# A nanobody against a bacterial DUF3168 protein

An arginine stands out on the target, a bacterial DUF3168 domain-containing protein: it places a positive charge in a loop beside a largely nonpolar helical surface. The binder is a 115-residue nanobody. All structures and binding effects here are computed rather than measured, so they may be mistaken.

Target sequence: MSAELIVHSLLDRPSIVALVGDRRALVQLPQGSLIPAIVYKVVDVRPYPNVSYQVGSQRSIARVQFNPLATSIAMVQTIHEVLKKEFDFLHHVKVAEKLLVSCRVALRGPVDKDNETGLWTQPYDYLLQFSE

Starting nanobody: EVQLVESGGGLVQTGDSLRLSCAASGSISRVFIMAWFRQAPGKQRELVARVLDDGSTEYADFAKVRFTISRDTAKQTVYLQMSSLRPEDTAVYYCAVVDANGLYWGQGTQVTVSS

This is the structural model for those sequences.
Amino acid sequence: MSAELIVHSLLDRPSIVALVGDRRALVQLPQGSLIPAIVYKVVDVRPYPNVSYQVGSQRSIARVQFNPLATSIAMVQTIHEVLKKEFDFLHHVKVAEKLLVSCRVALRGPVDKDNETGLWTQPYDYLLQFSE
Amino acid sequence: EVQLVESGGGLVQTGDSLRLSCAASGSISRVFIMAWFRQAPGKQRELVARVLDDGSTEYADFAKVRFTISRDTAKQTVYLQMSSLRPEDTAVYYCAVVDANGLYWGQGTQVTVSS
């Protein structure tokens, strides 16, 4: 999926690696993984309607949820601030051999704490507009 | 405003040791992570090591045996002890700090290892 490839590449940025290292997991974090980490998933991908097309490509909009896991809510919020700095101003950039047209936050989800693990989470949804 | 100042870089020979230090100053709040990254010419900046506020450490595979990260919390300073240096360790080494307000980068210190 093009959206997952774009997200994987964005999460390799040094600023994000500084926070979570290699703990950037699609859908579910492996057992025994070190914290802090980010779990992401592509919630949906929809065709972007337009009145004209360039030959050989179609624009799409993916809704992607990013859910940090950390031992404090302050660390969860710091991860989101870094994601915002890295993502909110991406405009017409090449990522994973695709054109990423825009990337912006669409929803800030609820804070949650798992009482058994003591881990805090808070999912944010971003909308990624990209060309295949 | 937070300022990060790296020091301890220089020109050394294969097999030598160096100790890098990075002092954080300014309006620093609770520090969660201090880390070292490096960047060779034409390559992407890569993690070397990091230390969290609970004292736990993580290392890149190339650094696990030869490098040691440590932190002086009272001085808000992070160190990288590098031993058995090789020419492939040649890079600009950058300090990174994560506090409650965000992520900060230093200006970098050059490490050059001659064969």
């Amino acid at each position: 999926m093009s959206a997952e490839l774009i997200v994987h590449s964005l999460l390799d940025r040094p600023s994000i690696v500084a926070l979570v290292g290699d703990r950037r997991a699609l859908v579910q974090l492996p057992q025994g993984s070190l914290i802090p980490a980010i779990v992401y998933k592509v919630v949906d991908v929809r065709p972007y309607p337009n009145v004209s097309y360039q030959v050989g490509s179609q624009r799409s909009i993916a809704r992607v949820q990013f859910n940090p896991l950390a031992t404090s809510i302050a660390m969860v919020q710091t991860i989101h601030e870094v994601l915002k700095k890295e993502f909110d101003f991406l405009h017409h950039v090449k990522v994973a051999e695709k054109l990423l047209v825009s990337c912006r936050v669409a929803l800030r989800g609820p804070v949650d704490k798992d009482n058994e693990t003591g881990l805090w989470t808070q999912p944010y949804d971003y909308l990624l507009q990209f060309s295949e | 405003e937070v300022q990060l100042v790296e020091s301890g870089g220089g020109l050394v020979q294969t097999g030598d040791s160096l100790r890098l230090s990075c002092a954080a100053s300014g309006s620093i709040s609770r520090v969660f992570i201090m880390a070292w990254f490096r960047q060779a010419p034409g390559k992407q900046r890569e993690l070397v090591a990091r230390v969290l506020d609970d004292g736990s450490t993580e290392y890149a595979d190339f650094a696990k045996v030869r490098f040691t990260i440590s932190r002086d919390t009272a001085k808000q300073t992070v160190y990288l002890q590098m031993s058995s240096l090789r020419p492939e360790d040649t890079a600009v080494y950058y300090c990174a700090v994560v506090d409650a307000n965000g992520l900060y980068w230093g200006q970098g210190t050059q490490v050059t290892v001659s064969s």

Numbering is sequential along each chain and follows no antibody scheme. Each mutant is built from, and compared with, the best design so far, called the template.

## The arginine loop

Does E58G, in the binder's CDR2, reduce predicted binding to the target?

Result: Yes, it reduces it greatly, and the template stands. Binder E58 forms a salt bridge with target R23 and rests against target L34. With glycine, the nanobody has no reliably modelled position. Losing the charge pair is a plausible cause, and a more flexible backbone may add to it.

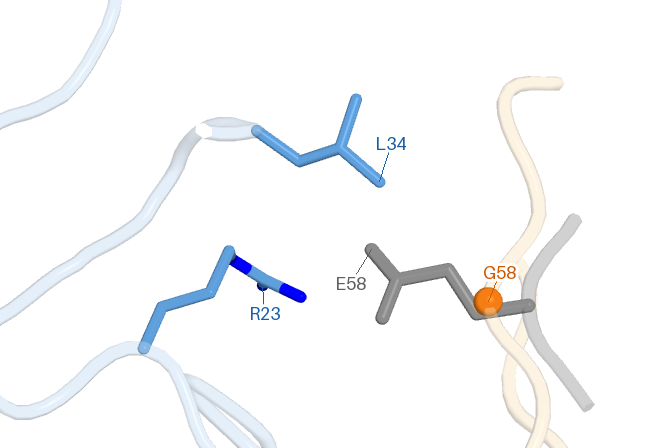
E58G beside target R23 and L34, with the old side chain in gray, the new in orange and target residues in blue. Here and below, any dashes link polar atoms that lie close in one sampled model; the discussion ignores those that don't recur across predictions.

## CDR3 and the target helices

Is V98A, in CDR3, likely to strengthen binding?

Result: Yes, stronger binding is predicted, and this mutant becomes the template. Valine packs against target L19, whereas alanine only grazes it, and binder W105 gains a hydrogen bond to target S15. The smaller side chain may let the surrounding surface settle more comfortably onto the helix.

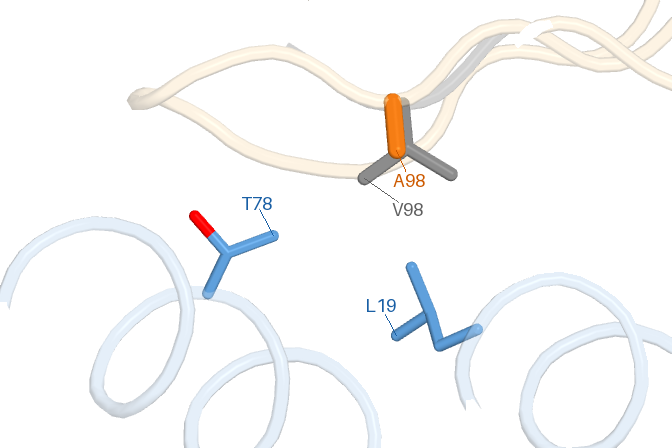
V98A with target L19 and T78.

Does G102V, in CDR3, favour binding or disfavour it?

Result: It strongly disfavours it in the prediction, so glycine stays. Binder G102 just brushes target T78, and the valine mutant cannot be placed with confidence. A side chain that branches next to the backbone may crowd this spot or distort the loop.

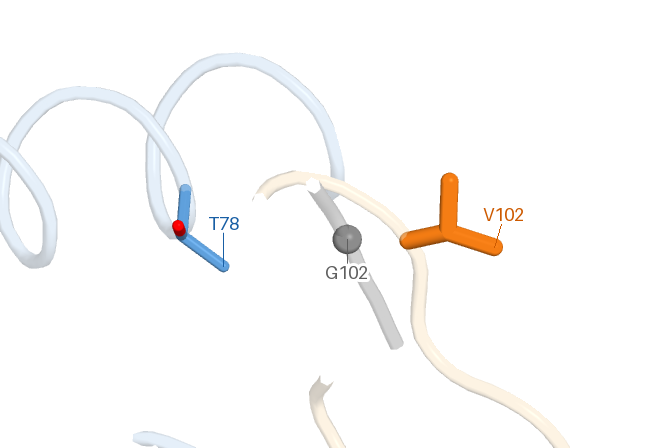
G102V with target T78.

If the G102E mutant were made, would it lose grip on the target?

Result: No, its predicted grip stays about the same, and the mutation is not carried forward. In place of glycine's faint contact with target T78, glutamate reaches target K85 to form a salt bridge. The position can evidently accept a side chain, but the cost of ordering and partly dehydrating glutamate may cancel the attraction.

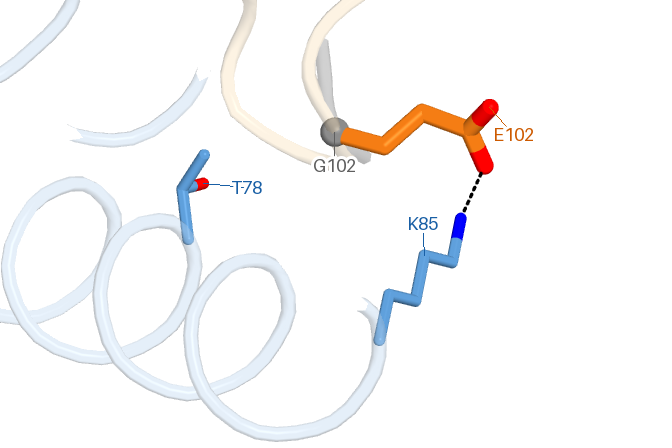
G102E with target T78 and K85.

Is L103P, in CDR3, a favourable change for binding the target?

Result: No, it is predicted to be highly unfavourable, and leucine stays. Binder L103 lies against target S15 and A18, while the proline mutant yields no dependable arrangement of the complex. Proline has less nonpolar reach, lacks a backbone NH and restricts the chain, any of which could unsettle CDR3.

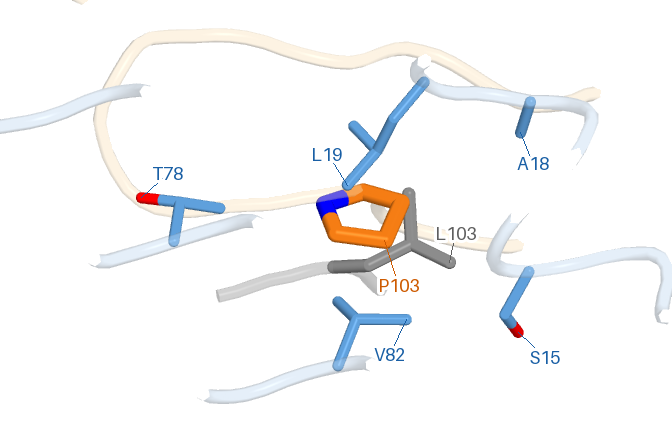
L103P with target S15, A18, L19, T78 and V82.

## CDR2 and CDR3 across loop and helix

Are S56R in CDR2 and D99S in CDR3 together likely to make the binder stickier?

Result: Yes, it is predicted to be stickier, and both mutations enter the template. Binder S56 has no lasting target contact, but arginine is long enough to hydrogen-bond to the backbone of target I35. At binder position 99, serine keeps aspartate's backbone hydrogen bond to target T78.

Nearby, binder A98 now packs against target L19, binder L103 trades target A18 for V82, and binder A100 loses its backbone hydrogen bond to target T78. CDR3 seems to reseat, but neither mutation can be credited alone.

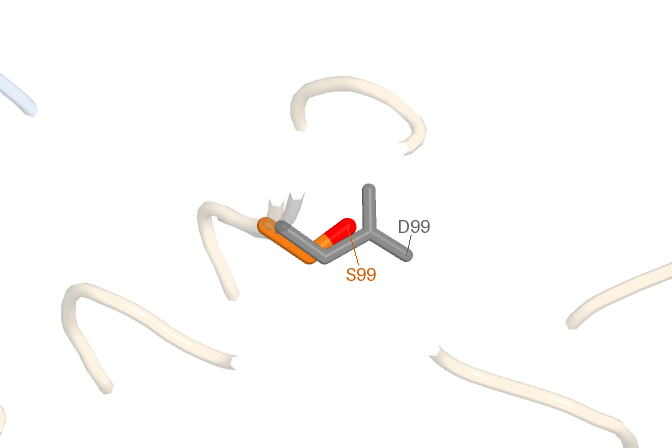
D99S, with no target residue near enough to be drawn.

Does L52F, in CDR2, reduce binding to the target?

Result: No, it increases predicted binding and joins the template. Leucine scarcely reaches target I35 and P36, whereas phenylalanine packs against P36. Aromatic faces pair well with proline rings, which probably explains the gain.

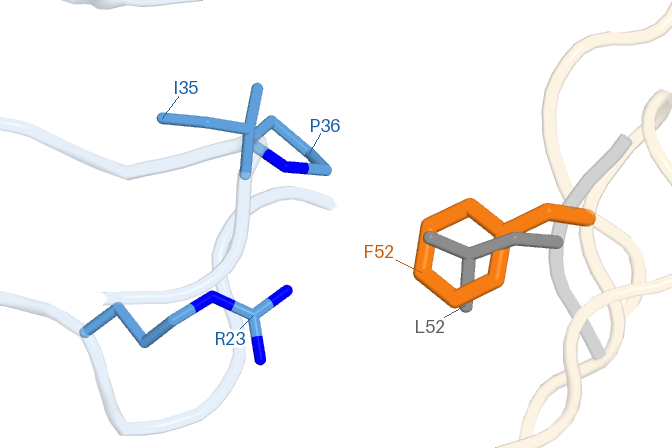
L52F with target R23, I35 and P36.

Is S99W, in CDR3, likely to strengthen binding?

Result: No, it is expected to weaken it, so serine stays. The hydrogen bond to target T78 survives, as it uses the binder's backbone. However, binder A98 loses its packing against target L19, as does binder L103 against target V82. The bulky ring may shift the loop at its neighbours' expense.

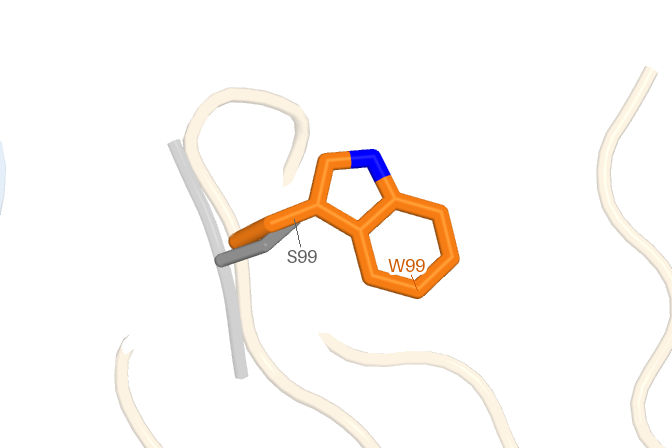
S99W, with no target residue close enough to appear.

Does F52G, in CDR2, favour binding or disfavour it?

Result: It disfavours predicted binding, and phenylalanine is kept. Glycine gives up the packing against target P36 and makes no steady contact of its own. Binder E58 gains contact with target L34, apparently too little to replace the ring.

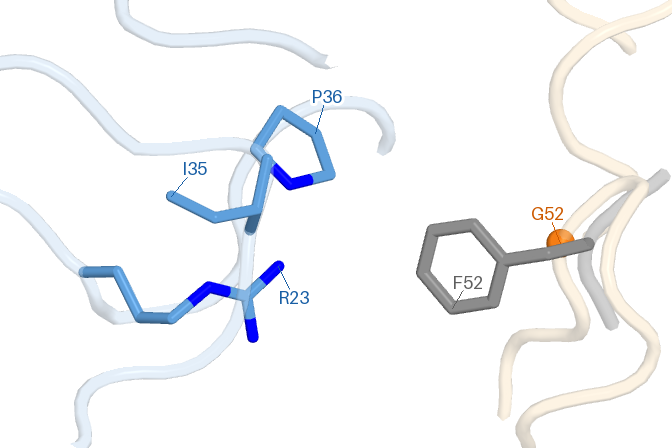
F52G with target R23, I35 and P36.

## CDR1 and the helical face

If the I33M mutant were made, would this CDR1 change loosen its grip?

Result: Yes, its predicted grip loosens greatly, and isoleucine stays. Isoleucine sits against target L19, while methionine meets target A18 instead. Binder R50 moves a hydrogen bond from the backbone of target L19 to that of V17, and binder F37 and L47 lose their packing against target P14 and V17, respectively. The longer side chain seems to displace the nanobody along the helix.

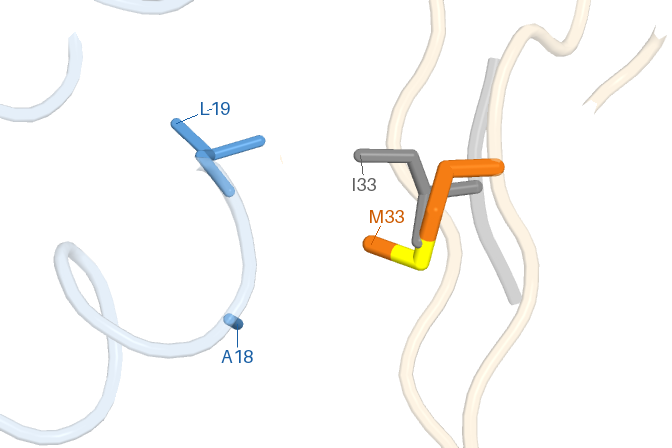
I33M with target A18 and L19.

Is F32Y, in CDR1, likely to make the binder stickier?

Result: No, it is modelled as far less sticky, and the template is unchanged. Phenylalanine covers target A74 and M75. Tyrosine keeps M75 but leaves A74, touching and hydrogen-bonding to target S72, while binder A98 loses its packing against target L19. Accommodating the hydroxyl may pull the ring from its nonpolar seat, so a new hydrogen bond need not be a net gain.

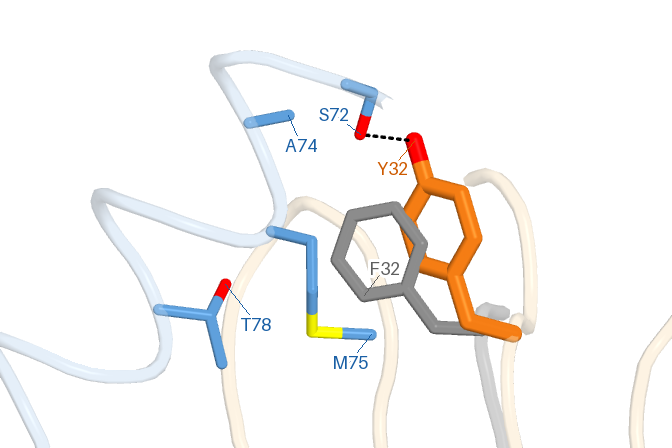
F32Y with target S72, A74, M75 and T78.

## Around the target loops

Do R30V in CDR1 and E58K in CDR2 together make a favourable change?

Result: No, the pair is computed to be unfavourable, and neither is kept. Binder R30 only skims target S72 and A74, and valine has no persistent contact. Lysine at 58 touches target L34 but forfeits the salt bridge to target R23, and binder R50 loses its hydrogen bond to the backbone of target A18. Charge reversal is a likely contributor, consistent with E58G, although this mutant cannot separate the two mutations.

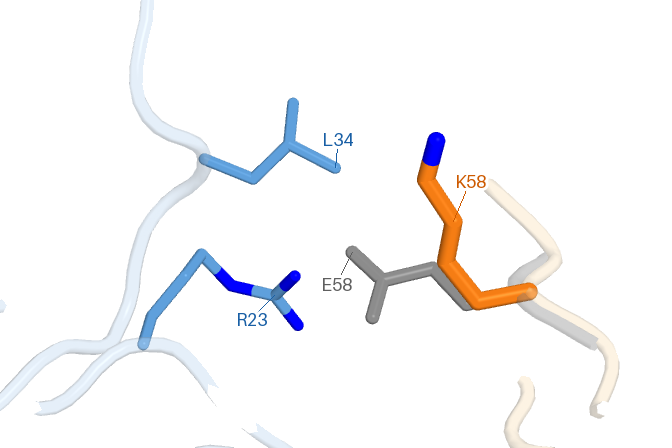
E58K with target R23 and L34.

Is F52R, in CDR2, likely to make the binder stickier?

Result: No, it is predicted to be much less sticky, and phenylalanine remains. Arginine exchanges the packing against target P36 for a hydrogen bond to the backbone of target I35, while binder R56 loses its own bond to that backbone. In effect, the hydrogen bond changes hands and the ring contact disappears. Extra positive charge near target R23 may also hurt.

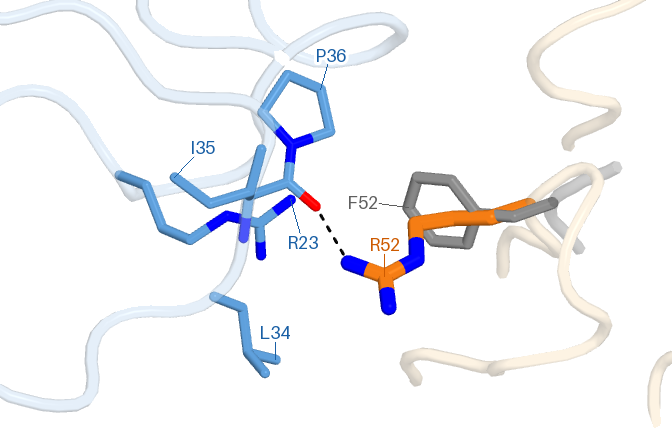
F52R with target R23, L34, I35 and P36.

## The nonpolar contacts of CDR3

Does A98I reduce binding to the target?

Result: Yes, predicted binding falls sharply, so alanine stays. Alanine contacts target L19, and isoleucine adds target A18, but binder S99 loses its backbone hydrogen bond to target T78. Together with V98A, this suggests that branched bulk here props CDR3 away from its preferred position.

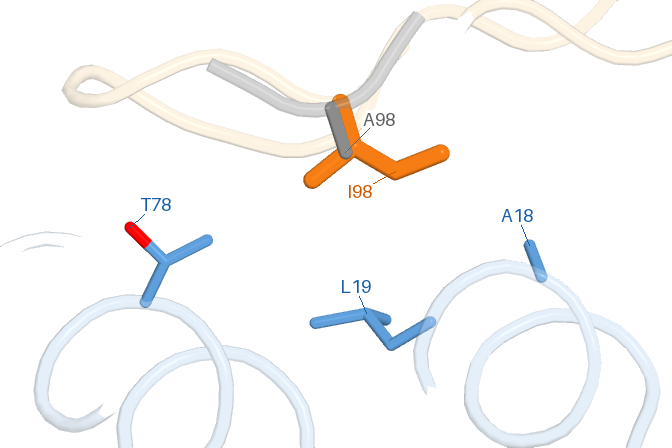
A98I with target A18, L19 and T78.

Is L103P likely to strengthen binding in the present template?

Result: No, it is expected to weaken it severely, and leucine is retained. Binder L103 now packs against target S15, A18 and V82, and proline again leaves the complex without a trustworthy model. The same outcome in different templates suggests a need for leucine's packing, its backbone geometry or both.

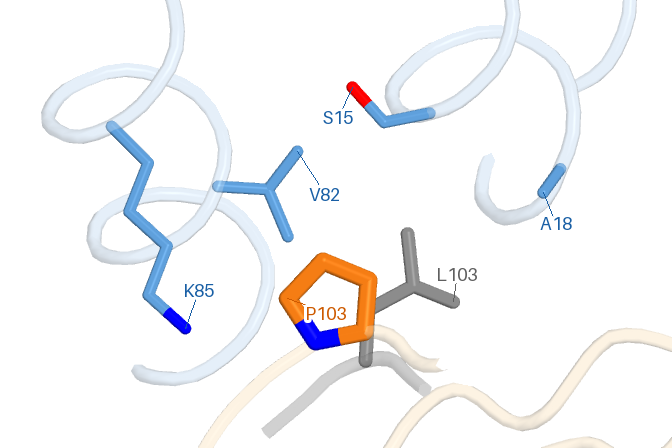
L103P with target S15, A18, V82 and K85.

## The whole interface

The best design carries L52F, S56R, V98A and D99S. It is predicted to bind far better than the starting nanobody, and its interface is modelled with confidence.

Final sequence: EVQLVESGGGLVQTGDSLRLSCAASGSISRVFIMAWFRQAPGKQRELVARVFDDGRTEYADFAKVRFTISRDTAKQTVYLQMSSLRPEDTAVYYCAVASANGLYWGQGTQVTVSS

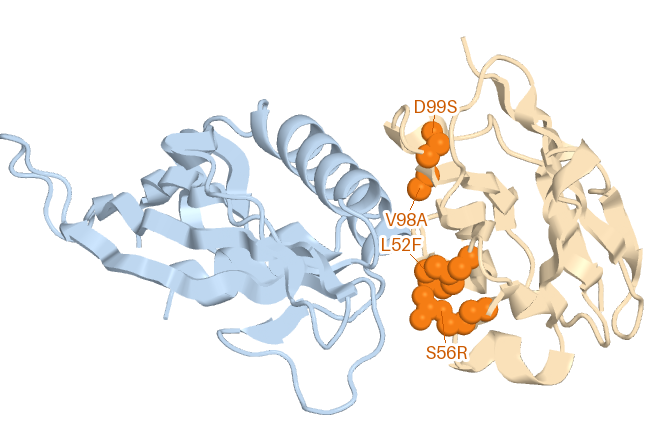
The final complex, with the target in pale blue, the binder in pale orange and side chains that differ from the start as orange spheres.

On the target's helices, the predictions favour closely fitted nonpolar side chains: binder F32 against target A74 and M75, binder I33 and a small A98 against target L19, and binder L103 across target S15, A18 and V82. Binder S99 holds target T78 through its backbone and fares better than a bulky tryptophan. Framework residues F37, R45, L47 and W105 cover the target helix around P14, and binder R50 bonds to the backbone of target A18 and L19, although no mutant tests these positions.

At the target's loops, the predictions favour an aromatic ring at binder position 52 against target P36 and an acidic side chain at 58 facing target R23. Binder R56, favoured jointly with S99, reaches the backbone of target I35.

In the binder, they argue against branched bulk at 98, valine at 102, proline at 103, tyrosine at 32, methionine at 33, and removing the ring at 52 or the negative charge at 58. An added contact is worth judging by what it displaces elsewhere.